Biochemist: The target is a HEPN domain-containing protein from the TACK group of archaea, and the sequence may be only one domain of it. The binder is a 77-residue minibinder.
Target sequence: MSGERVNVLKRRSEDFLKLAKELIDRKMLDIASFSVHQACQLRIKASLLRLTGSIPRTHGIRELMGLLANSLEEEGFKQLAEDVRDFVKRYRDTLIDVEYSYTESRYGLASLPQSTVNRMVGVAEELFKFLEGAEKYVLG
Starting binder sequence: SKKLEKKVLKKLKKAMKKWKKKNPDDDDDLDFLDDLFEDEDFFDEDFSESERIKAREIILQLQLEGGNDYLLSVLSQ
Which part of the target are we aiming at?

Structural biologist: A mostly helical face, both greasy and strongly basic. The target's Leu9, Phe16, Leu19, Leu23, Ile31 and Phe34 offer nonpolar surface, with Leu42, Ile55 and Tyr102 further along. Around them sit Arg5, Arg11, Arg12, Lys18, Arg26, Lys45 and Arg106, with Asp15 as an acidic spot. The binder covers this face with its second and third helices and the loop between them. Both the structures and the binding effects we discuss are computational inferences, not observations.

Biochemist: I need a binder at least as good as the incumbent, which for now is the starting design. Does methionine in place of Glu38, on helix 2, clear that bar?

Structural biologist: No, it is predicted to fall short, so the starting design stays. Binder Glu38 forms a salt bridge with the target's Lys45 and lies against it. Methionine gives that up and rests on the target's Leu9 and Ile55 instead. Perhaps the new nonpolar contacts don't repay the lost charge pair in this setting.

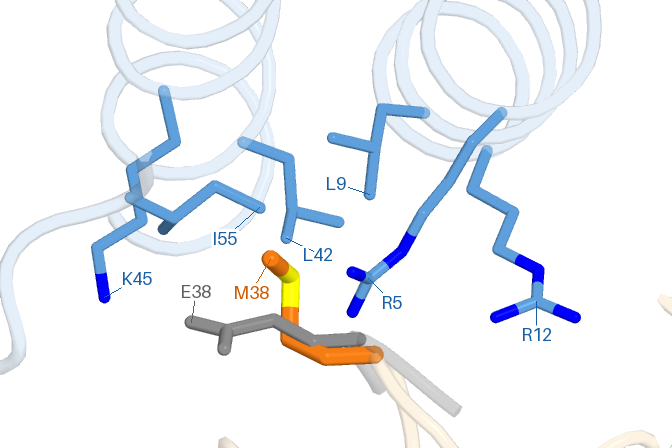
Close-up of methionine in place of Glu38, with the old side chain gray, the new one orange, and the target's Arg5, Leu9, Arg12, Leu42, Lys45 and Ile55 blue. The close-ups each come from a single predicted structure, whose polar contacts are dashed; a bond that most other predictions lack is treated as absent in the text.

Biochemist: Were the binder to carry glutamate in place of Ser50, early in helix 3, how would it fare against the target relative to the incumbent?

Structural biologist: Likely better, by the predictions, and it becomes the new incumbent. The contacts don't explain why: neither serine nor glutamate at 50 touches the target consistently. Nearby, binder Glu49 now sits close to the target's Asp15, an unfavorable pairing of like charges, and binder Leu64 loses its contact with Arg106. A general attraction between added negative charge and this basic face is possible, but no more than that.

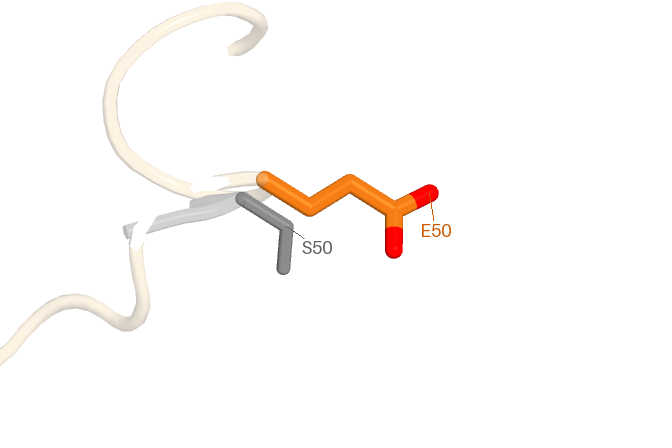
Close-up of glutamate in place of Ser50, with no target residue close enough to be drawn.

Biochemist: Next, two changes together: valine in place of Glu57 on helix 3, and valine in place of Asn68 on helix 4. Would you expect them to loosen this binder's hold on the target?

Structural biologist: Yes, they are predicted to loosen it badly, and the incumbent stays. Glu57 pairs with the target's Arg26 and rests on Leu19 and Leu23, while Asn68 makes no lasting contact. With both valines, the model no longer settles on a reliable way of docking. Valine can't form a salt bridge with Arg26, which may matter, but the pair was not tested separately.

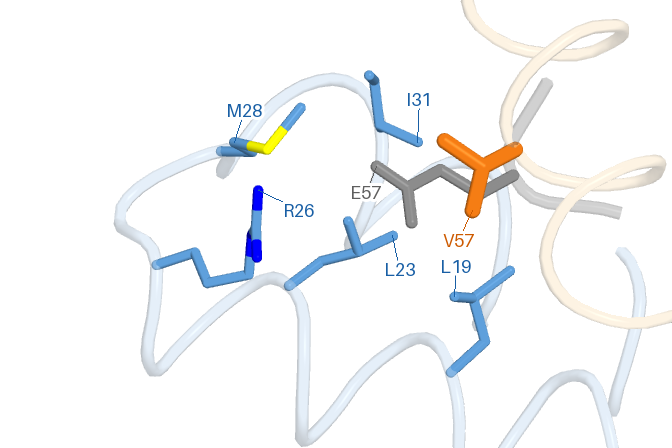
Close-up of valine in place of Glu57, with the target's Leu19, Leu23, Arg26, Met28 and Ile31.

Biochemist: Is the variant with glutamine in place of Asp29 and valine in place of Gln63 a stronger binder than the incumbent?

Structural biologist: Yes, it is predicted to be stronger, and both changes carry forward. Residue 63, on helix 3, touches the target's Phe34 before and after; a nonpolar valine plausibly suits that aromatic ring better than glutamine does. Residue 29, at the start of helix 2, has no lasting contact either way, though its neighbor Leu30 now reaches Phe34 too. The credit can't be divided between the two.

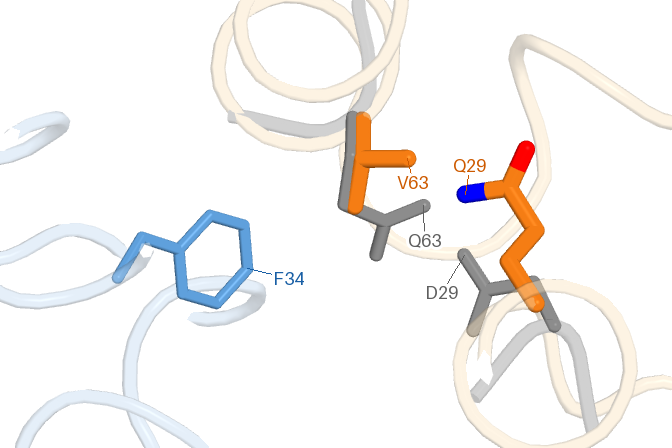
Close-up of valine in place of Gln63 and glutamine in place of Asp29, with the target's Phe34.

Biochemist: Could you advise me whether leucine in place of Phe37, combined with methionine in place of Glu38, weakens or strengthens the grip of this binder?

Structural biologist: The prediction is that it strengthens the grip, and the pair joins the incumbent. Leu37 keeps its backbone hydrogen bond to the target's Arg12 and its contact with Phe16, but loses Gln38 and Leu42. Met38 again gives up the salt bridge with Lys45, yet now it touches Leu9, Leu42, Ile55 and the Lys45 side chain. So methionine at 38, which did poorly alone, can sit in a better design. Its broader nonpolar contact may help, though the two changes arrive together.

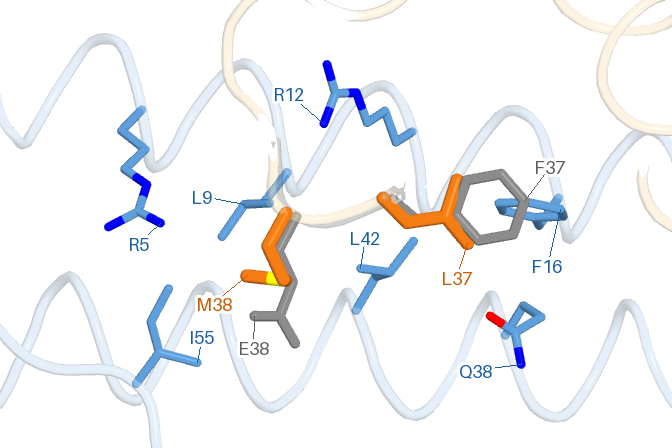
Close-up of methionine in place of Glu38 and leucine in place of Phe37, with the target's Arg5, Leu9, Arg12, Phe16, Gln38, Leu42 and Ile55.

Biochemist: If lysine in place of Glu49 and phenylalanine in place of Leu60 were the only differences from the incumbent, would binding remain the same?

Structural biologist: No, it would be expected to decrease sharply, so neither is kept. Glu49 has a salt bridge with the target's Lys18, and lysine there touches nothing; two positive charges can't make that pair. Phe60 reaches the target's Leu19 and Gln38 but loses Ile31, while keeping Phe16, Phe34 and Ser35. Binder Arg52 and Arg56 also lose contacts with Arg11 and Arg12. Which change does the harm is unresolved.

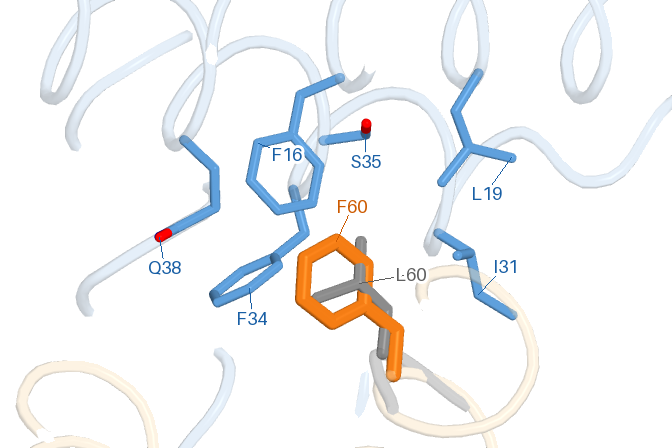
Close-up of phenylalanine in place of Leu60, with the target's Phe16, Leu19, Ile31, Phe34, Ser35 and Gln38.

Biochemist: Now a single change in the loop before helix 3: histidine in place of Asp44. Does it at least equal the incumbent?

Structural biologist: No, it is predicted to fall far short, and the incumbent stands. Asp44 forms salt bridges with the target's Arg11 and Arg12. Histidine makes no lasting contact, and binder Arg52 lets go of Arg11 as well. The likely reason is the loss of a negative charge beside two arginines.

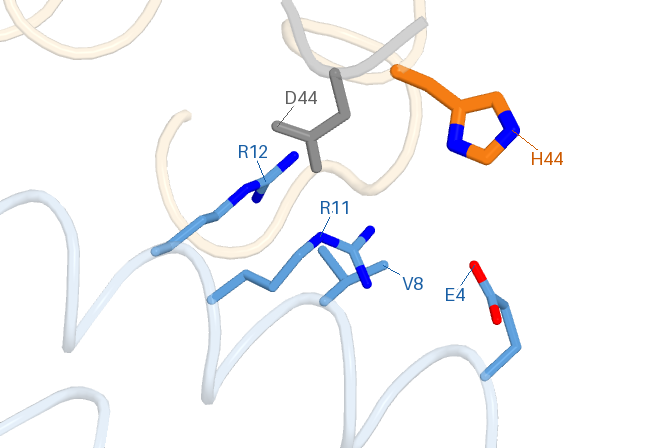
Close-up of histidine in place of Asp44, with the target's Glu4, Val8, Arg11 and Arg12.

Biochemist: Were the binder to carry isoleucine in place of Arg52 and phenylalanine in place of Leu60, both on helix 3, how would it fare relative to the incumbent?

Structural biologist: Likely much worse, according to the model, so it is set aside. Arg52 has a salt bridge with the target's Asp15 and lies along Arg11, despite the like charges. Leu60 nestles among Phe16, Ile31, Phe34 and Ser35. With both replaced, no trustworthy docked arrangement emerges. Isoleucine can't pair with Asp15, but Phe60 may contribute, and this step can't separate them.

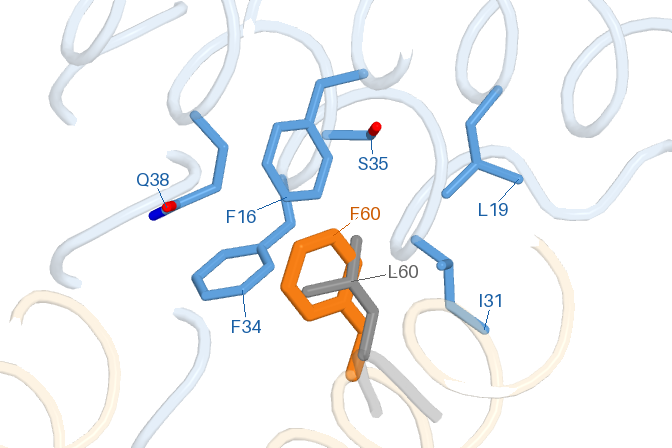
Close-up of phenylalanine in place of Leu60, with the target's Phe16, Leu19, Ile31, Phe34, Ser35 and Gln38.

Biochemist: Then take position 52 by itself. Would you expect tyrosine in place of Arg52 to loosen the hold?

Structural biologist: Yes, the predicted loosening is large, and arginine stays. Here the change stands alone, so the loss belongs to position 52. Once more the docking becomes unreliable. Tyrosine, like isoleucine, lacks the positive charge that pairs with the target's Asp15, which is the simplest explanation.

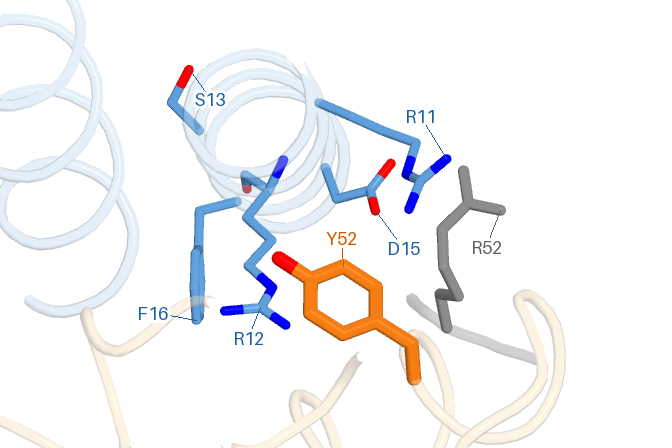
Close-up of tyrosine in place of Arg52, laid onto the earlier design's pose, with the target's Arg11, Arg12, Ser13, Asp15 and Phe16.

Biochemist: Three changes now: phenylalanine in place of Leu37, methionine in place of Arg56 and leucine in place of Glu65. Is that variant a stronger binder than the incumbent?

Structural biologist: Yes, it is predicted to be stronger, and all three are adopted. Phe37 keeps the same contacts as leucine, with Arg12 and Phe16. Met56 still touches the target's Arg12, Asp15 and Phe16, but without arginine's salt bridge to Asp15 or its crowding of Arg12. Leu65 gains Ile31, a sensible nonpolar match. Binder Glu40 and Phe43 pick up Val8 and Arg12, while Asp44 loses its salt bridge with Arg12 and Leu60 loses Phe16 and Ser35. No single change can claim the gain.

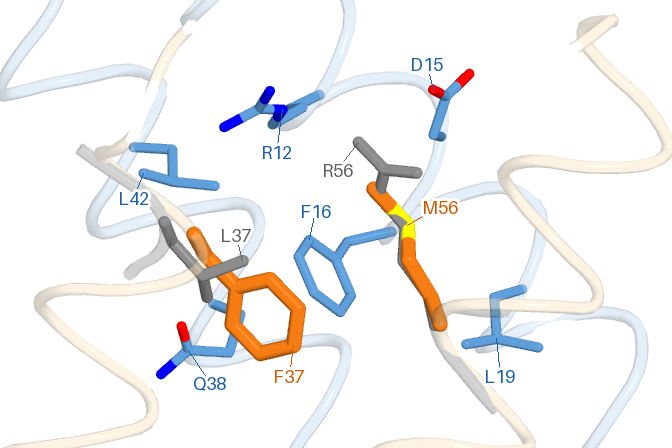
Close-up of methionine in place of Arg56 and phenylalanine in place of Leu37, with the target's Arg12, Asp15, Phe16, Leu19, Gln38 and Leu42.

Biochemist: Does proline in place of Leu30, together with arginine in place of Glu57, weaken or strengthen the grip?

Structural biologist: It is predicted to weaken it, so the incumbent is unchanged. Pro30 keeps the target's Tyr102 and Arg106 but loses Phe34. Arg57 still rests on Leu19 and Leu23, but the salt bridge with Arg26 is gone. Arginine facing arginine is a poor charge match, a plausible part of the loss, though proline's share is unknown.

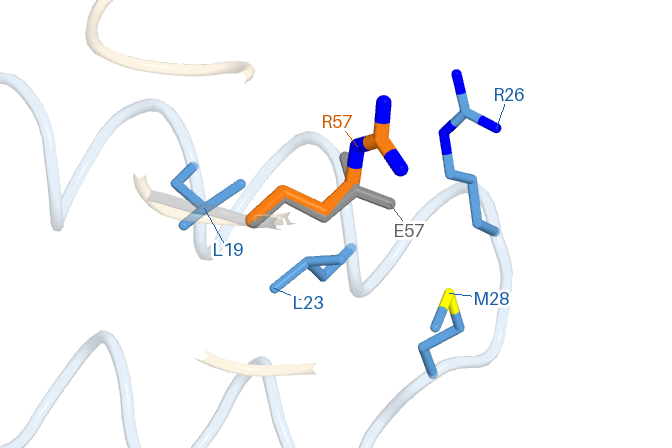
Close-up of arginine in place of Glu57, with the target's Leu19, Leu23, Arg26 and Met28.

Biochemist: If tyrosine in place of Gln29 and asparagine in place of Met56 were the only differences, would binding remain the same?

Structural biologist: Yes, about the same by prediction, and the incumbent is retained. Gln29 only grazes the target's Arg106, whereas the tyrosine side chain hydrogen-bonds to the backbone of Ser105. Meanwhile Asn56 keeps Phe16 but loses Arg12 and Asp15. A gain at one position may offset a loss at the other, but the step doesn't show that directly.

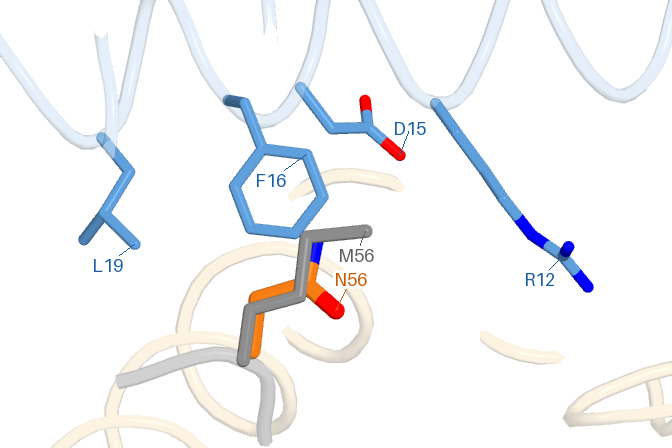
Close-up of asparagine in place of Met56, with the target's Arg12, Asp15, Phe16 and Leu19.

Biochemist: Does the variant with glutamine in place of Glu40 and phenylalanine in place of Ile53 clear the bar set by the incumbent?

Structural biologist: No, it is predicted to fall short, and neither change is kept. Phe53 touches the same target residues as isoleucine: Asp15, Lys18 and Leu19. Gln40 keeps Val8 but loses Arg5, where a neutral side chain may suit the basic surroundings less well. Further away, binder Asp28 loses its salt bridge with Arg106, and Leu30 and Leu33 both leave Phe34. The two changes remain entangled.

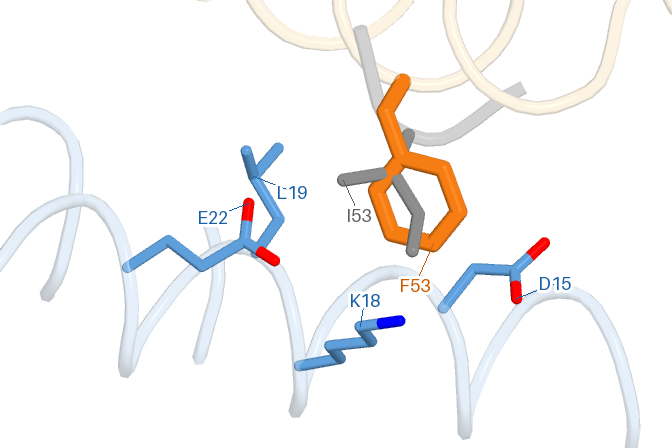
Close-up of phenylalanine in place of Ile53, with the target's Asp15, Lys18, Leu19 and Glu22.

Biochemist: On helix 2, how would valine in place of Asp34 plus isoleucine in place of Phe37 fare relative to the incumbent?

Structural biologist: Likely far worse, by the model, so both are dropped. Asp34 hydrogen-bonds to the target's Gln41 and Tyr102; Val34 makes no lasting contact. Valine's side chain can't hydrogen-bond, a likely part of the problem. Ile37 keeps its backbone bond to Arg12 and its contact with Phe16. The whole binder shifts, however, and Leu30 loses both Phe34 and Tyr102, so the blame can't be assigned cleanly.

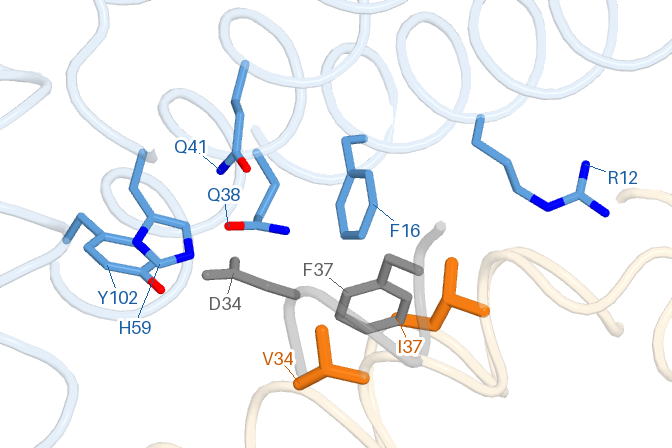
Close-up of isoleucine in place of Phe37 and valine in place of Asp34, with the target's Arg12, Phe16, Gln38, Gln41, His59 and Tyr102.

Biochemist: And alanine in place of Glu5, on helix 1? Would you expect it to loosen the hold?

Structural biologist: No, the predicted hold is essentially unchanged, and the incumbent keeps its glutamate. Neither side chain touches the target consistently, which fits the flat result.

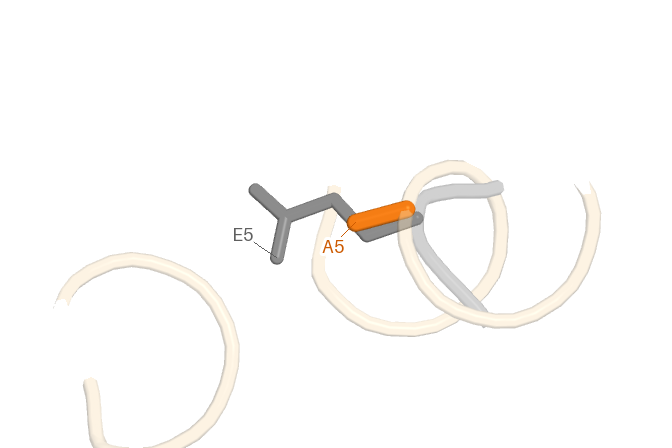
Close-up of alanine in place of Glu5, with no target residue close enough to be drawn.

Biochemist: Is the variant with tryptophan in place of Leu30, glutamate in place of Leu33 and tyrosine in place of Leu64 a stronger binder than the incumbent?

Structural biologist: No, it is predicted to be much weaker, and the three leucines stay. All three touch the target's Phe34, and all three replacements lose it. Trp30 finds no lasting contact at all. Glu33 turns to Tyr102, with a hydrogen bond, and Tyr64 gains one to Asp30. Losing nonpolar cover over Phe34 is a reasonable explanation, but the individual shares are unknown.

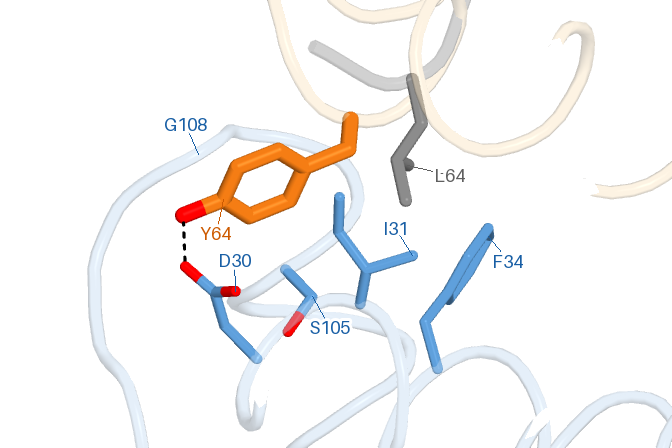
Close-up of tyrosine in place of Leu64, with the target's Asp30, Ile31, Phe34, Ser105 and Gly108.

Biochemist: What about leucine in place of Met56, glutamate in place of Gln61 and glutamate in place of Leu65? Does that trio weaken or strengthen the grip?

Structural biologist: It is predicted to weaken it greatly, so the incumbent holds. Met56 touches the target's Arg12, Asp15 and Phe16, Gln61 just brushes Met28 and Ile31, and Leu65 rests on Ile31. The variant yields no dependable docking. Charged glutamates suit Ile31 poorly, but the size of the drop is puzzling, since earlier incumbents carry glutamate at 65 and still dock.

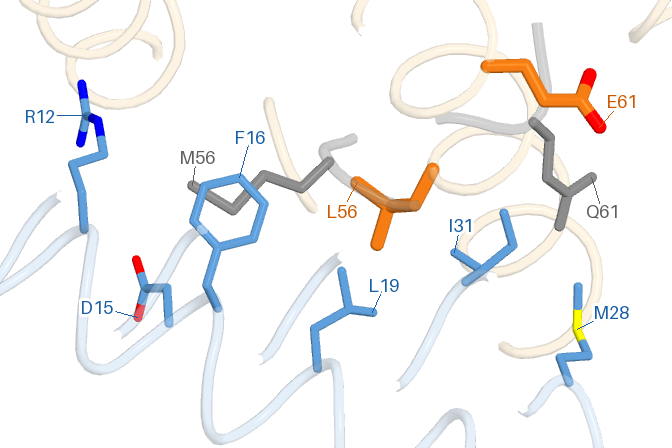
Close-up of leucine in place of Met56 and glutamate in place of Gln61, with the target's Arg12, Asp15, Phe16, Leu19, Met28 and Ile31.

Biochemist: If isoleucine in place of Gln29 and serine in place of Asp34 were the only differences from the incumbent, would binding stay the same?

Structural biologist: No, it would be expected to decrease, and the incumbent stays. Ile29 grazes Arg106 just as glutamine does. Ser34 swaps its hydrogen bonds with Gln41 and Tyr102 for one with Lys45; being shorter and uncharged, it may be a poorer partner here. Asp28 also loses its salt bridge with Arg106, and Met38 loses its backbone bond to Arg5. The pair isn't separated, so position 34 is only the likelier culprit.

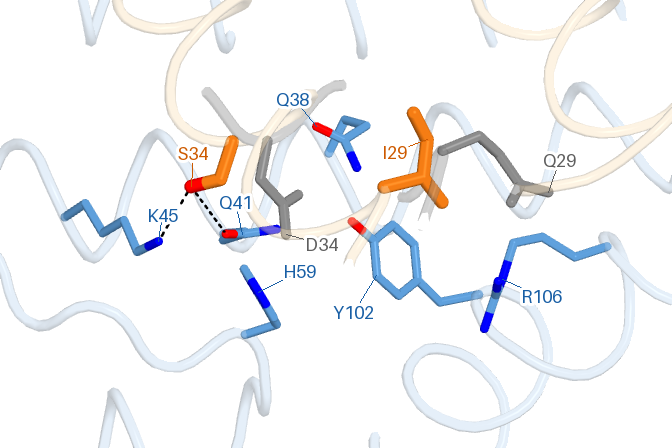
Close-up of serine in place of Asp34 and isoleucine in place of Gln29, with the target's Gln38, Gln41, Lys45, His59, Tyr102 and Arg106.

Biochemist: So which design comes out best overall?

Structural biologist: The one adopted at the step that brings in Met56 and Leu65. It is predicted to be far better than the starting design and differs from it by Gln29, Met38, Glu50, Met56, Val63 and Leu65; position 37 is back to phenylalanine.
Best binder sequence: SKKLEKKVLKKLKKAMKKWKKKNPDDDDQLDFLDDLFMDEDFFDEDFSEEERIKAMEIILQLVLLGGNDYLLSVLSQ

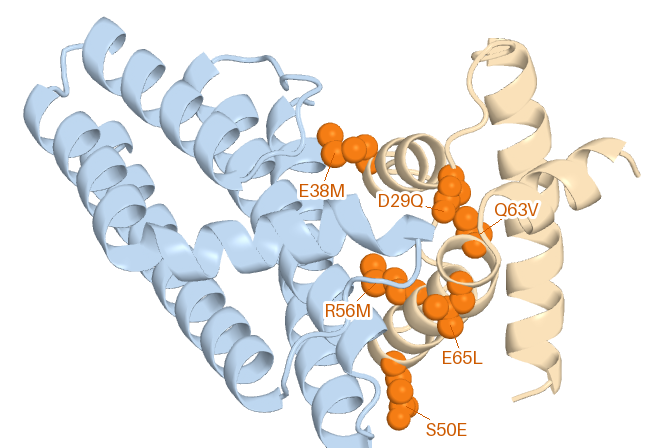
The whole final complex, with the target pale blue, the binder pale orange, and the side chains that differ from the start as orange spheres.

Biochemist: What, then, does this target want from a binder?

Structural biologist: The predictions favor a greasy core ringed by well-placed charges. For the core, they favor leucine at 30, 33, 60 and 64, facing the target's Phe34, with valine at 63 and leucine at 65 alongside. Phenylalanine at 60 appears in two poor variants, though never alone. Position 37 wants a large nonpolar side chain against Phe16; leucine and phenylalanine both appear in improved designs. Methionine at 38 seems to depend on its surroundings.

Among the charges, the firmest lessons come from single changes: keep arginine at 52, near Asp15, and aspartate at 44, near Arg11 and Arg12, even though the best model no longer shows a salt bridge from Asp44. Glutamate at 57, opposite Arg26, and aspartate at 34, by Gln41 and Tyr102, are also favored. Each has two replacements in poorer variants, always alongside another change.

Position 5 looks free to vary, and 56 tolerates some variety. What the predictions advise against is removing the charges that face an opposite charge, or putting polar or badly fitting side chains over Phe34.